A phenylalanine in a loop of the target, the Bacillota preprotein translocase subunit SecB, is the most distinctive residue of this site: the starting nanobody gathers aromatic and methionine side chains around its ring. Binding is judged here entirely from computed structures, and none of the outcomes has been measured.

Target sequence: MKEAKVTIGATNIKTFKYENSFAAKQGDPLKMAVKTQMAVRLNPEAPTTAMVLVKFETSDEEKKIMAMELETVTPVSVSTFVDNLDDVIKKKYFPQIMMAVNEKIRIASTVVGLNIQTPPVTFMYTEDAE

Starting nanobody: QVQLQESGGGVVGPGGSLRLACAFSGRTLSDYFMAWFRQTPGEERDFVAAITAVKGATSYGDFVEGRFTITRDNAKNTVNLQMNFLKPEDTADYYCAARSRYSYETRMQYWGQGTQVTVSS

Computed backbone of the complex, before any changes:
Amino acid sequence: MKEAKVTIGATNIKTFKYENSFAAKQGDPLKMAVKTQMAVRLNPEAPTTAMVLVKFETSDEEKKIMAMELETVTPVSVSTFVDNLDDVIKKKYFPQIMMAVNEKIRIASTVVGLNIQTPPVTFMYTEDAE
Amino acid sequence: QVQLQESGGGVVGPGGSLRLACAFSGRTLSDYFMAWFRQTPGEERDFVAAITAVKGATSYGDFVEGRFTITRDNAKNTVNLQMNFLKPEDTADYYCAARSRYSYETRMQYWGQGTQVTVSS
Repeated sequence: MKEAKVTIGATNIKTFKYENSFAAKQGDPLKMAVKTQMAVRLNPEAPTTAMVLVKFETSDEEKKIMAMELETVTPVSVSTFVDNLDDVIKKKYFPQIMMAVNEKIRIASTVVGLNIQTPPVTFMYTEDAE
Repeated sequence: QVQLQESGGGVVGPGGSLRLACAFSGRTLSDYFMAWFRQTPGEERDFVAAITAVKGATSYGDFVEGRFTITRDNAKNTVNLQMNFLKPEDTADYYCAARSRYSYETRMQYWGQGTQVTVSS
């Protein structure tokens, strides 16, 4: 059996949302929650192509002060059709994809941090899509 | 509910031909991407051929080398795999599989039970 080869395209931001009330109290560090999800969506009419969607969310734990959401899309193609492309990507290509995604997260965090105090963004590895 | 039933498998000598059929029932075939896979004992499933729902575009696994042809007949709710110039390495269980043209999931949704193809001298 020939092993499928995946070609990874450029990662682009699909959604960027940010809200900050600036209501954090002095001396009380804001505790941040992080959630990352990855999904692979096949093109039904060209099933050797797909989109890898990654959604990154961070907020204070009660979601009352600050929240940021970033959703990226990364186009991929595969040399031959496989019925487990999601597994192939997650097992063999997630570091490459997440490197690009984490760069977008870093840039977005910098943009919103130029005028506000935000906690450092921790790079995270992929969790399974629901 | 969608059901798939393969037929046409059997024993043939090297260089021979077989035509596999996949009977599709339960829903309208024209809404489904259809594929054939094969599996030999102890190995992972191999992609053989696929045909898209809307444009009818076909694709084939590299090992096919122009020897197989997938076709669909929406009026008869069937998908066929014409296999020519068969080699011993084509010996496998052949499976028909379907997925909705409205689905973005990477996995095939429905599978048949398989039909055995044996190529032996």

Residues are numbered sequentially along each chain, without an antibody numbering scheme. That phenylalanine, F81, meets binder residues F33, F37, F47 and M108. The binder's CDR2 loop lies against target E45, while CDR3 runs along the target strand V40–L42 and reaches the acidic pair D86 and D87. Each mutant is made from, and compared with, the reference: the best design so far, initially this nanobody.

## Mutant 1: E105L and T106G

The CDR3 pair E105L and T106G is computed to be unfavorable. In the reference, binder E105 only grazes target L42, but T106 rests against target V40, L85 and D86 and hydrogen-bonds to D86. Glycine removes that side chain, a possible cost, though the mutant yields no reliable pose to inspect.

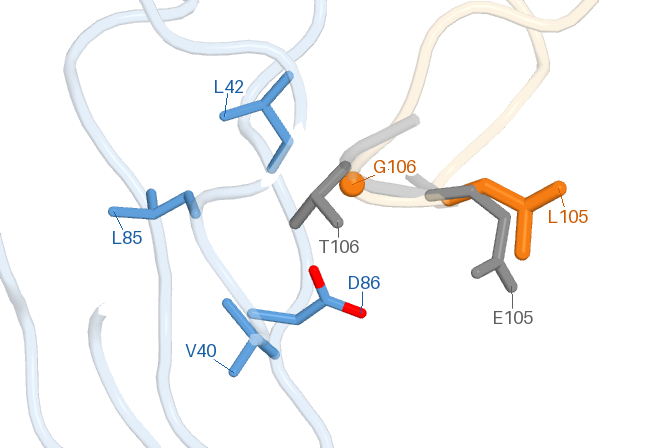
E105L and T106G are overlaid on the reference pose near V40, L42, L85 and D86, with old side chains gray, new ones orange and target residues blue. Each close-up shows one of several predicted models, with close polar atoms joined by dashes; the text follows the consensus of the predictions, so the two can differ.

## Mutant 2: A53S

A53S, in CDR2, gives a poorer predicted binder. The alanine makes only glancing contact with target E45. Serine adds just a hydroxyl, yet the complex can no longer be placed with confidence, and the contacts do not reveal why.

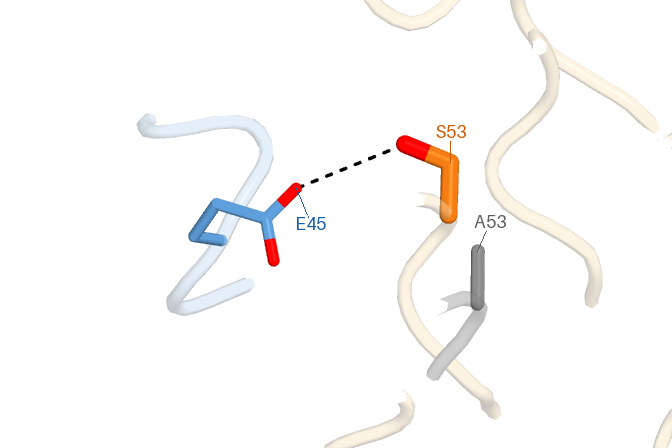
A53S is shown beside target E45.

## Mutant 3: Y104N and T106G

Together, Y104N and T106G are predicted to diminish binding. Binder Y104 lies against target R41 and P44, and its backbone hydrogen-bonds to that of L42. Both mutations shrink CDR3 side chains that touch the target, and with no dependable pose their effects cannot be separated.

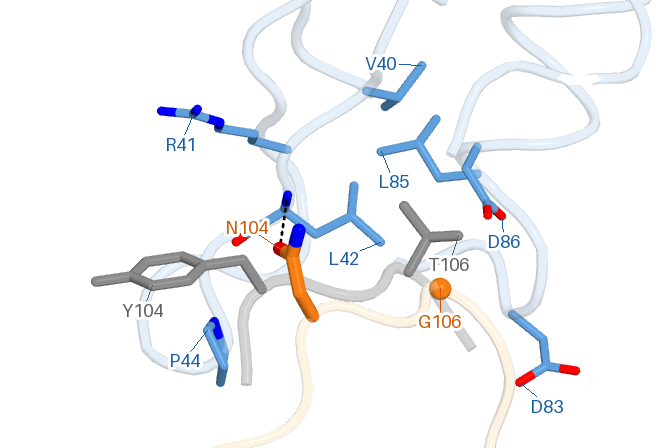
Y104N and T106G are shown with target V40–L42, P44, L85 and D86.

## Mutant 4: T106G

T106G alone is computed to be strongly unfavorable, and again no trustworthy pose emerges. With this CDR3 sequence around it, the threonine seems to be an anchor, offering a methyl group for packing and a hydroxyl for the bond to target D86.

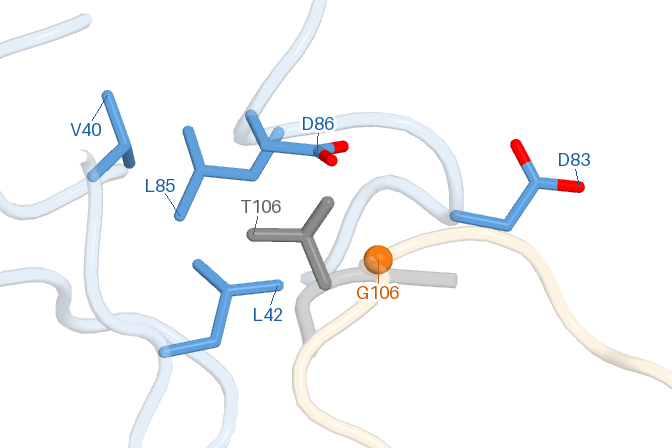
T106G is shown among target V40, L42, D83, L85 and D86.

## Mutant 5: F33Q and R107W

Combining F33Q in CDR1 with R107W in CDR3 makes a much poorer predicted binder, with no well-defined pose. Binder F33 covers target P47 and F81, while R107 leans on N84 and forms salt bridges with D86 and D87. A polar amide on a nonpolar patch and an uncharged ring beside two acids are both plausible mismatches.

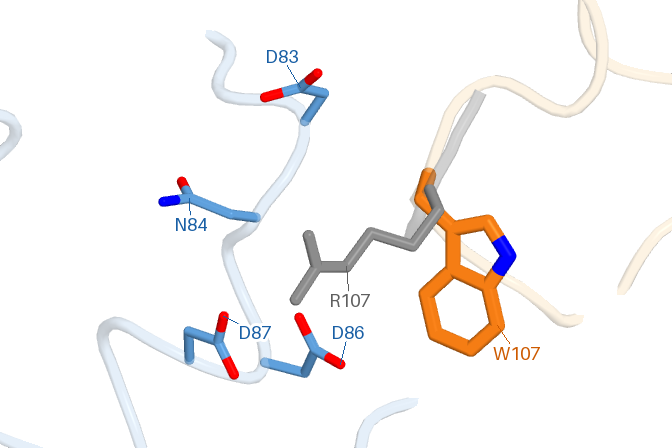
R107W is overlaid on the reference pose near target D83, N84, D86 and D87.

## Mutant 6: R99L and Y104N

R99L with Y104N, both in CDR3, is predicted to boost binding. Binder position 99 moves its contact from target L42 to P44. N104 gives up the tyrosine's contact with P44 but keeps R41 and the backbone bond to L42. Elsewhere, binder F33 reaches P44, T52 reaches P47, and the backbone of A53 bonds to E45.

The smaller side chains may let this target loop settle closer, although neither mutation can be credited alone. Both enter the reference.

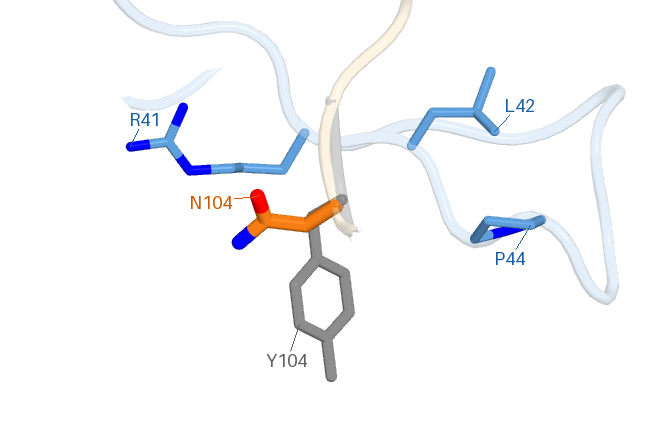
Y104N is shown with target R41, L42 and P44.

## Mutant 7: E105T and R107K

E105T plus R107K is computed to be unfavorable. Binder T105 only brushes the target. K107 still touches target N84 but loses the salt bridges to D86 and D87, suggesting that lysine's single amino group cannot span the acids as arginine's broad guanidinium does. Binder T106 also leaves target V40, and new contacts with E45 and the L85 backbone evidently do not compensate.

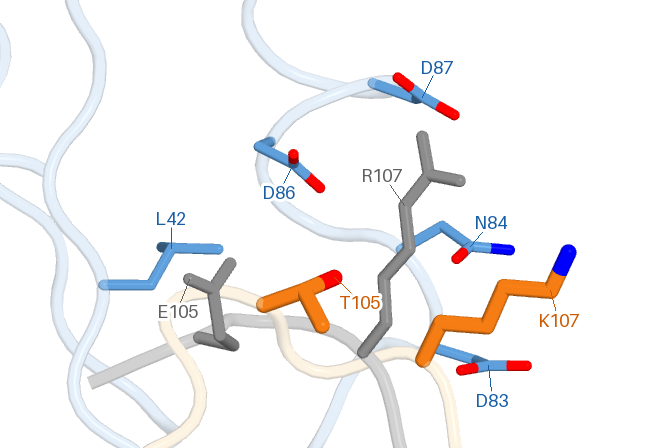
E105T and R107K are shown with target L42, N84, D86 and D87.

## Mutant 8: S103F

S103F, in CDR3, is predicted to diminish binding. Like the serine, the ring hardly reaches target L42 and P44, so it adds bulk without useful packing. Further along the loop, binder M108 loses a backbone hydrogen bond to target D83, perhaps an indirect effect.

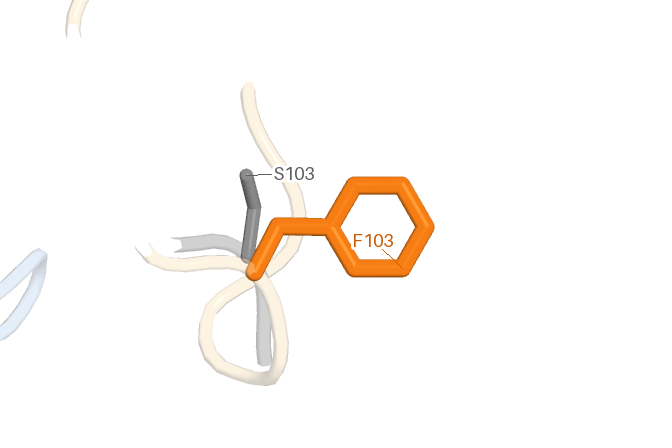
S103F is shown with no target residue close enough to be drawn.

## Mutant 9: L99I and R101D

With L99I and R101D in CDR3, the nanobody is a poorer predicted binder, and its pose shifts. I99 loses the leucine's packing on target P44, while position 101 stays peripheral. Binder T52 moves from target E45 to P44, and the backbones of A53 and V54 release E45. Either isoleucine's branching near the backbone or the added negative charge near an acidic loop could be responsible.

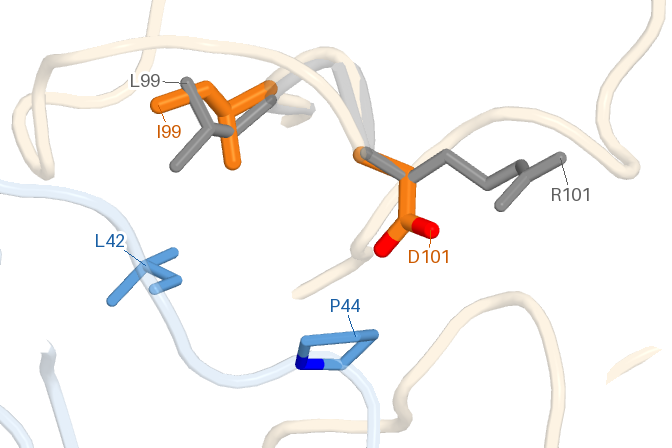
L99I and R101D are shown near target L42 and P44, with the old binder overlaid on the new pose.

## Mutant 10: V54Y

V54Y is computed to be highly unfavorable. Binder V54, in CDR2, both presses against target E45 and hydrogen-bonds to it through the backbone. Tyrosine may be too large to preserve that arrangement, but there is no reliable pose to confirm this.

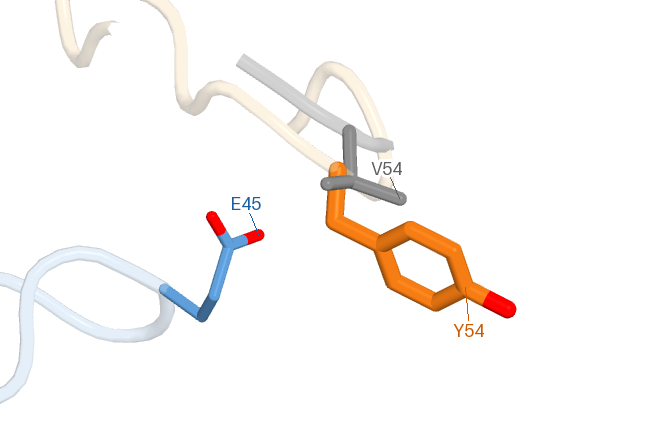
V54Y is shown beside target E45.

## Mutant 11: A53R and R107H

A53R together with R107H is predicted to diminish binding sharply, leaving the pose uncertain. Arginine might complement target E45, but binder A53 holds that residue through its backbone, where extra bulk could interfere. Histidine, short and mostly neutral, is unlikely to maintain the salt bridges from binder position 107 to target D86 and D87.

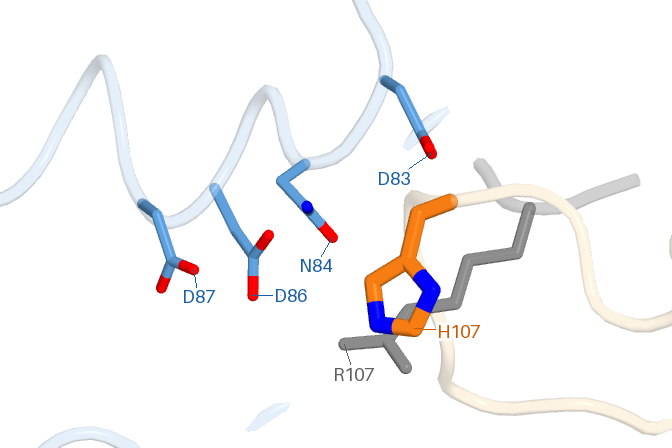
R107H is shown with target D83, N84, D86 and D87.

## Mutant 12: T106R

T106R gives a far poorer predicted binder that cannot be placed reliably. Although target D86 offers an opposite charge, the binder's threonine fits closely against it and V40. The space probably cannot take so long a side chain.

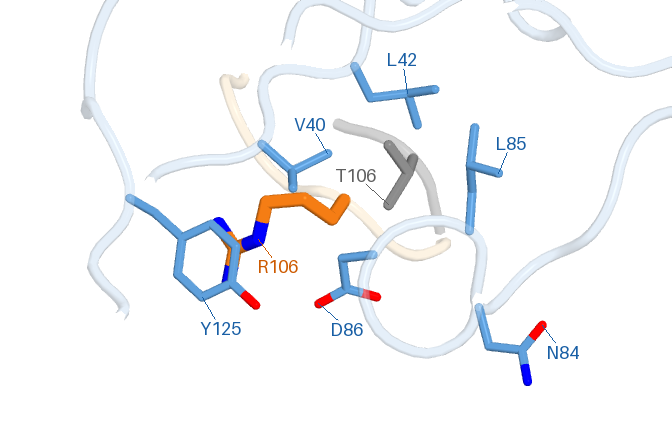
T106R is shown among target V40, L42, N84–D86 and Y125.

## Mutant 13: F33L

F33L is computed to be favorable. The binder's phenylalanine touches target P44, P47 and F81, whereas leucine keeps only P47, and binder T52 and L99 also lose their proline contacts. In exchange, T52 and the backbone of K55 form new hydrogen bonds to target E45. A smaller, still nonpolar residue apparently lets CDR2 close around the glutamate. F33L joins the reference.

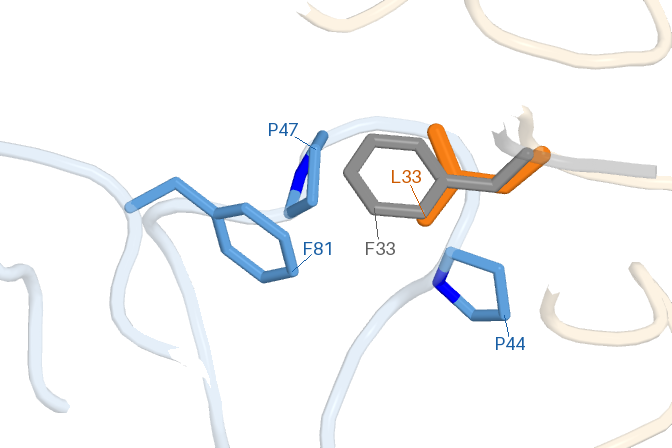
F33L is shown with target P44, P47 and F81.

## Mutant 14: T52F and V54I

The CDR2 mutations T52F and V54I are predicted to diminish binding greatly. F52 lies against target E45 and P47 but has no hydroxyl for the bond to E45. The backbones of binder residues 53–55 all let go of E45, and N104 loses its bond to target L42. Extra packing by binder L33 and a new A53 backbone bond to target P44 seem a poor trade for that network.

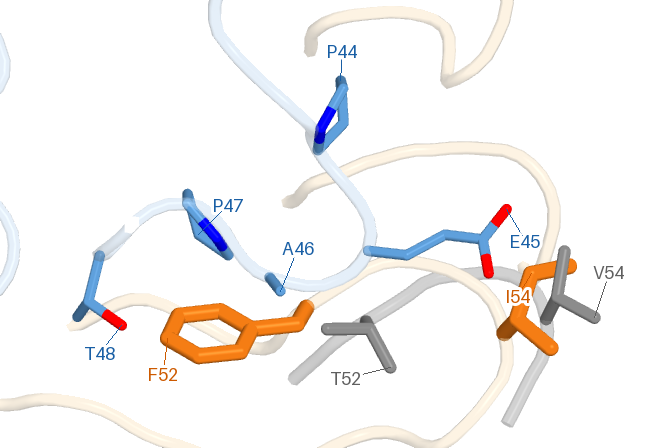
T52F and V54I are shown along the target segment P44–T48.

## Mutant 15: T52I and K55Y

T52I with K55Y makes a much poorer predicted binder, without a dependable pose. Both binder positions hydrogen-bond to target E45 in the reference, T52 directly and K55 through its backbone. Isoleucine lacks the hydroxyl and tyrosine removes a positive charge near the acid, so either could contribute.

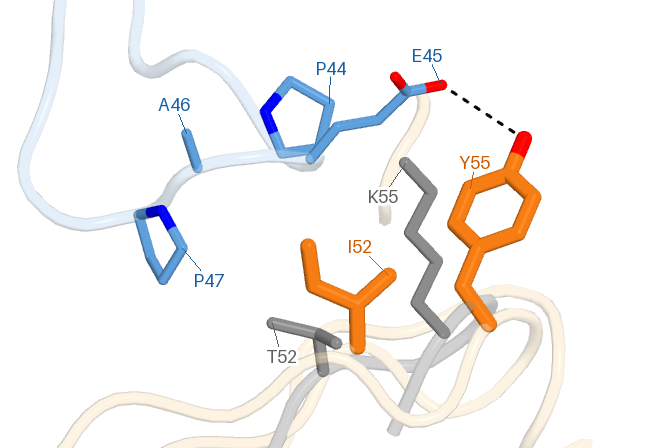
T52I and K55Y are shown beside target P44, E45, A46 and P47.

## Mutant 16: A53S and L99R

Pairing A53S with L99R is computed to be very unfavorable. Binder S53 still hydrogen-bonds to target E45, and the restored R99 now rests on target F81. However, binder N104 loses its hold on target R41 and L42, and T106 slips from V40 to L42. CDR3 appears displaced along the strand, though either mutation could be the cause.

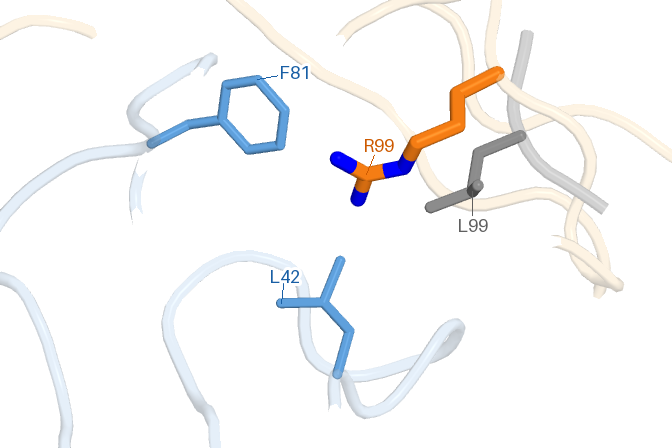
L99R is shown with target L42 and F81.

## Mutant 17: R101W

R101W is predicted to diminish binding markedly. Both side chains only skim target P44 and E45. Binder L99 regains target P44 while T106 loses L85, changes too modest to explain the drop. Losing a positive charge near an acidic surface may matter, as it may with R101D.

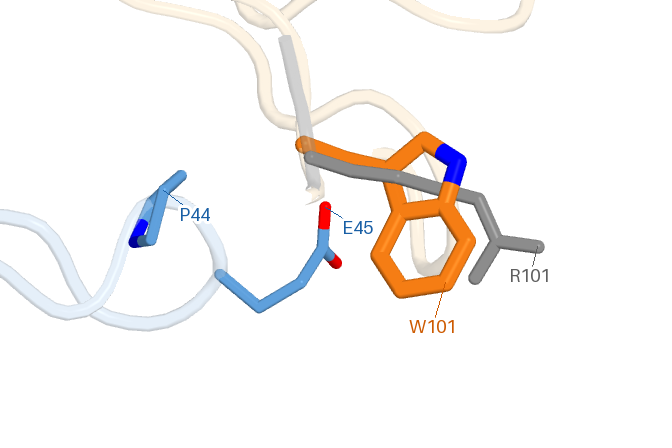
R101W is shown near target P44 and E45.

## Mutant 18: E105L and T106G

On the current reference, E105L and T106G are predicted to boost binding. Binder L105 takes over from N104 the backbone bond to target L42 and packs against target Y125. G106 replaces the threonine's side-chain contacts with backbone-to-backbone bonds to target V40, L85 and D86. Binder R27 also reaches target E130, and L33 returns to P44.

Glycine probably lets the main chain approach more closely. The same pair is unfavorable in mutant 1, so its benefit depends on the mutations adopted since. Both changes are kept.

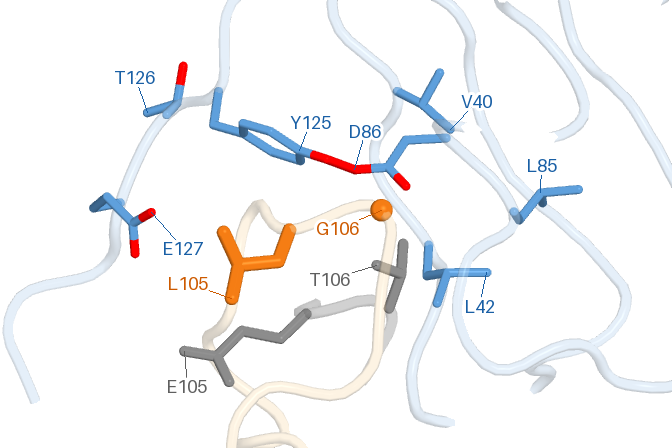
E105L and T106G are shown with target V40, L42, L85, D86 and Y125–E127.

## What the predictions favor

The best design overall carries F33L, R99L, Y104N, E105L and T106G. It is a far better predicted binder than the start, with an interface modelled at moderate confidence.

Final nanobody: QVQLQESGGGVVGPGGSLRLACAFSGRTLSDYLMAWFRQTPGEERDFVAAITAVKGATSYGDFVEGRFTITRDNAKNTVNLQMNFLKPEDTADYYCAALSRYSNLGRMQYWGQGTQVTVSS

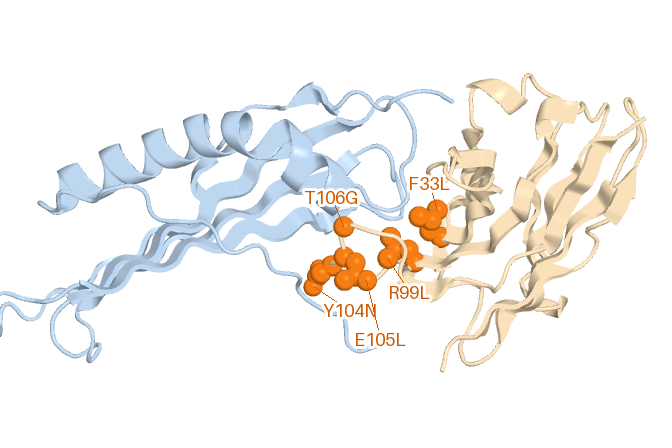
The final complex shows the target in pale blue, the binder in pale orange and the side chains that differ from the start as orange spheres.

The predictions favor a nonpolar cover for target F81, supplied by binder L33, F37, F47, A50 and M108, with L33 and L99 also meeting P44. Target E45 wants a compact CDR2, with threonine at binder position 52, alanine at 53, valine at 54, and the backbone of 53–55 available for hydrogen bonds. Target D86 and D87 are best matched by arginine at binder position 107.

Along target V40–L42, backbone pairing is favored. Binder L105 and G106 provide it, but they help only with L33, L99 and N104 in place among the backgrounds tried. The target's acidic tail suits polar partners: binder S103 and N104 at D128, and R27, Y32 and S100 at E130.

The changes to avoid are bulky residues in CDR2 or at position 106, aromatic rings at the peripheral positions 101 and 103, and removal of R101 or R107, bearing in mind that several of these were tested only in pairs.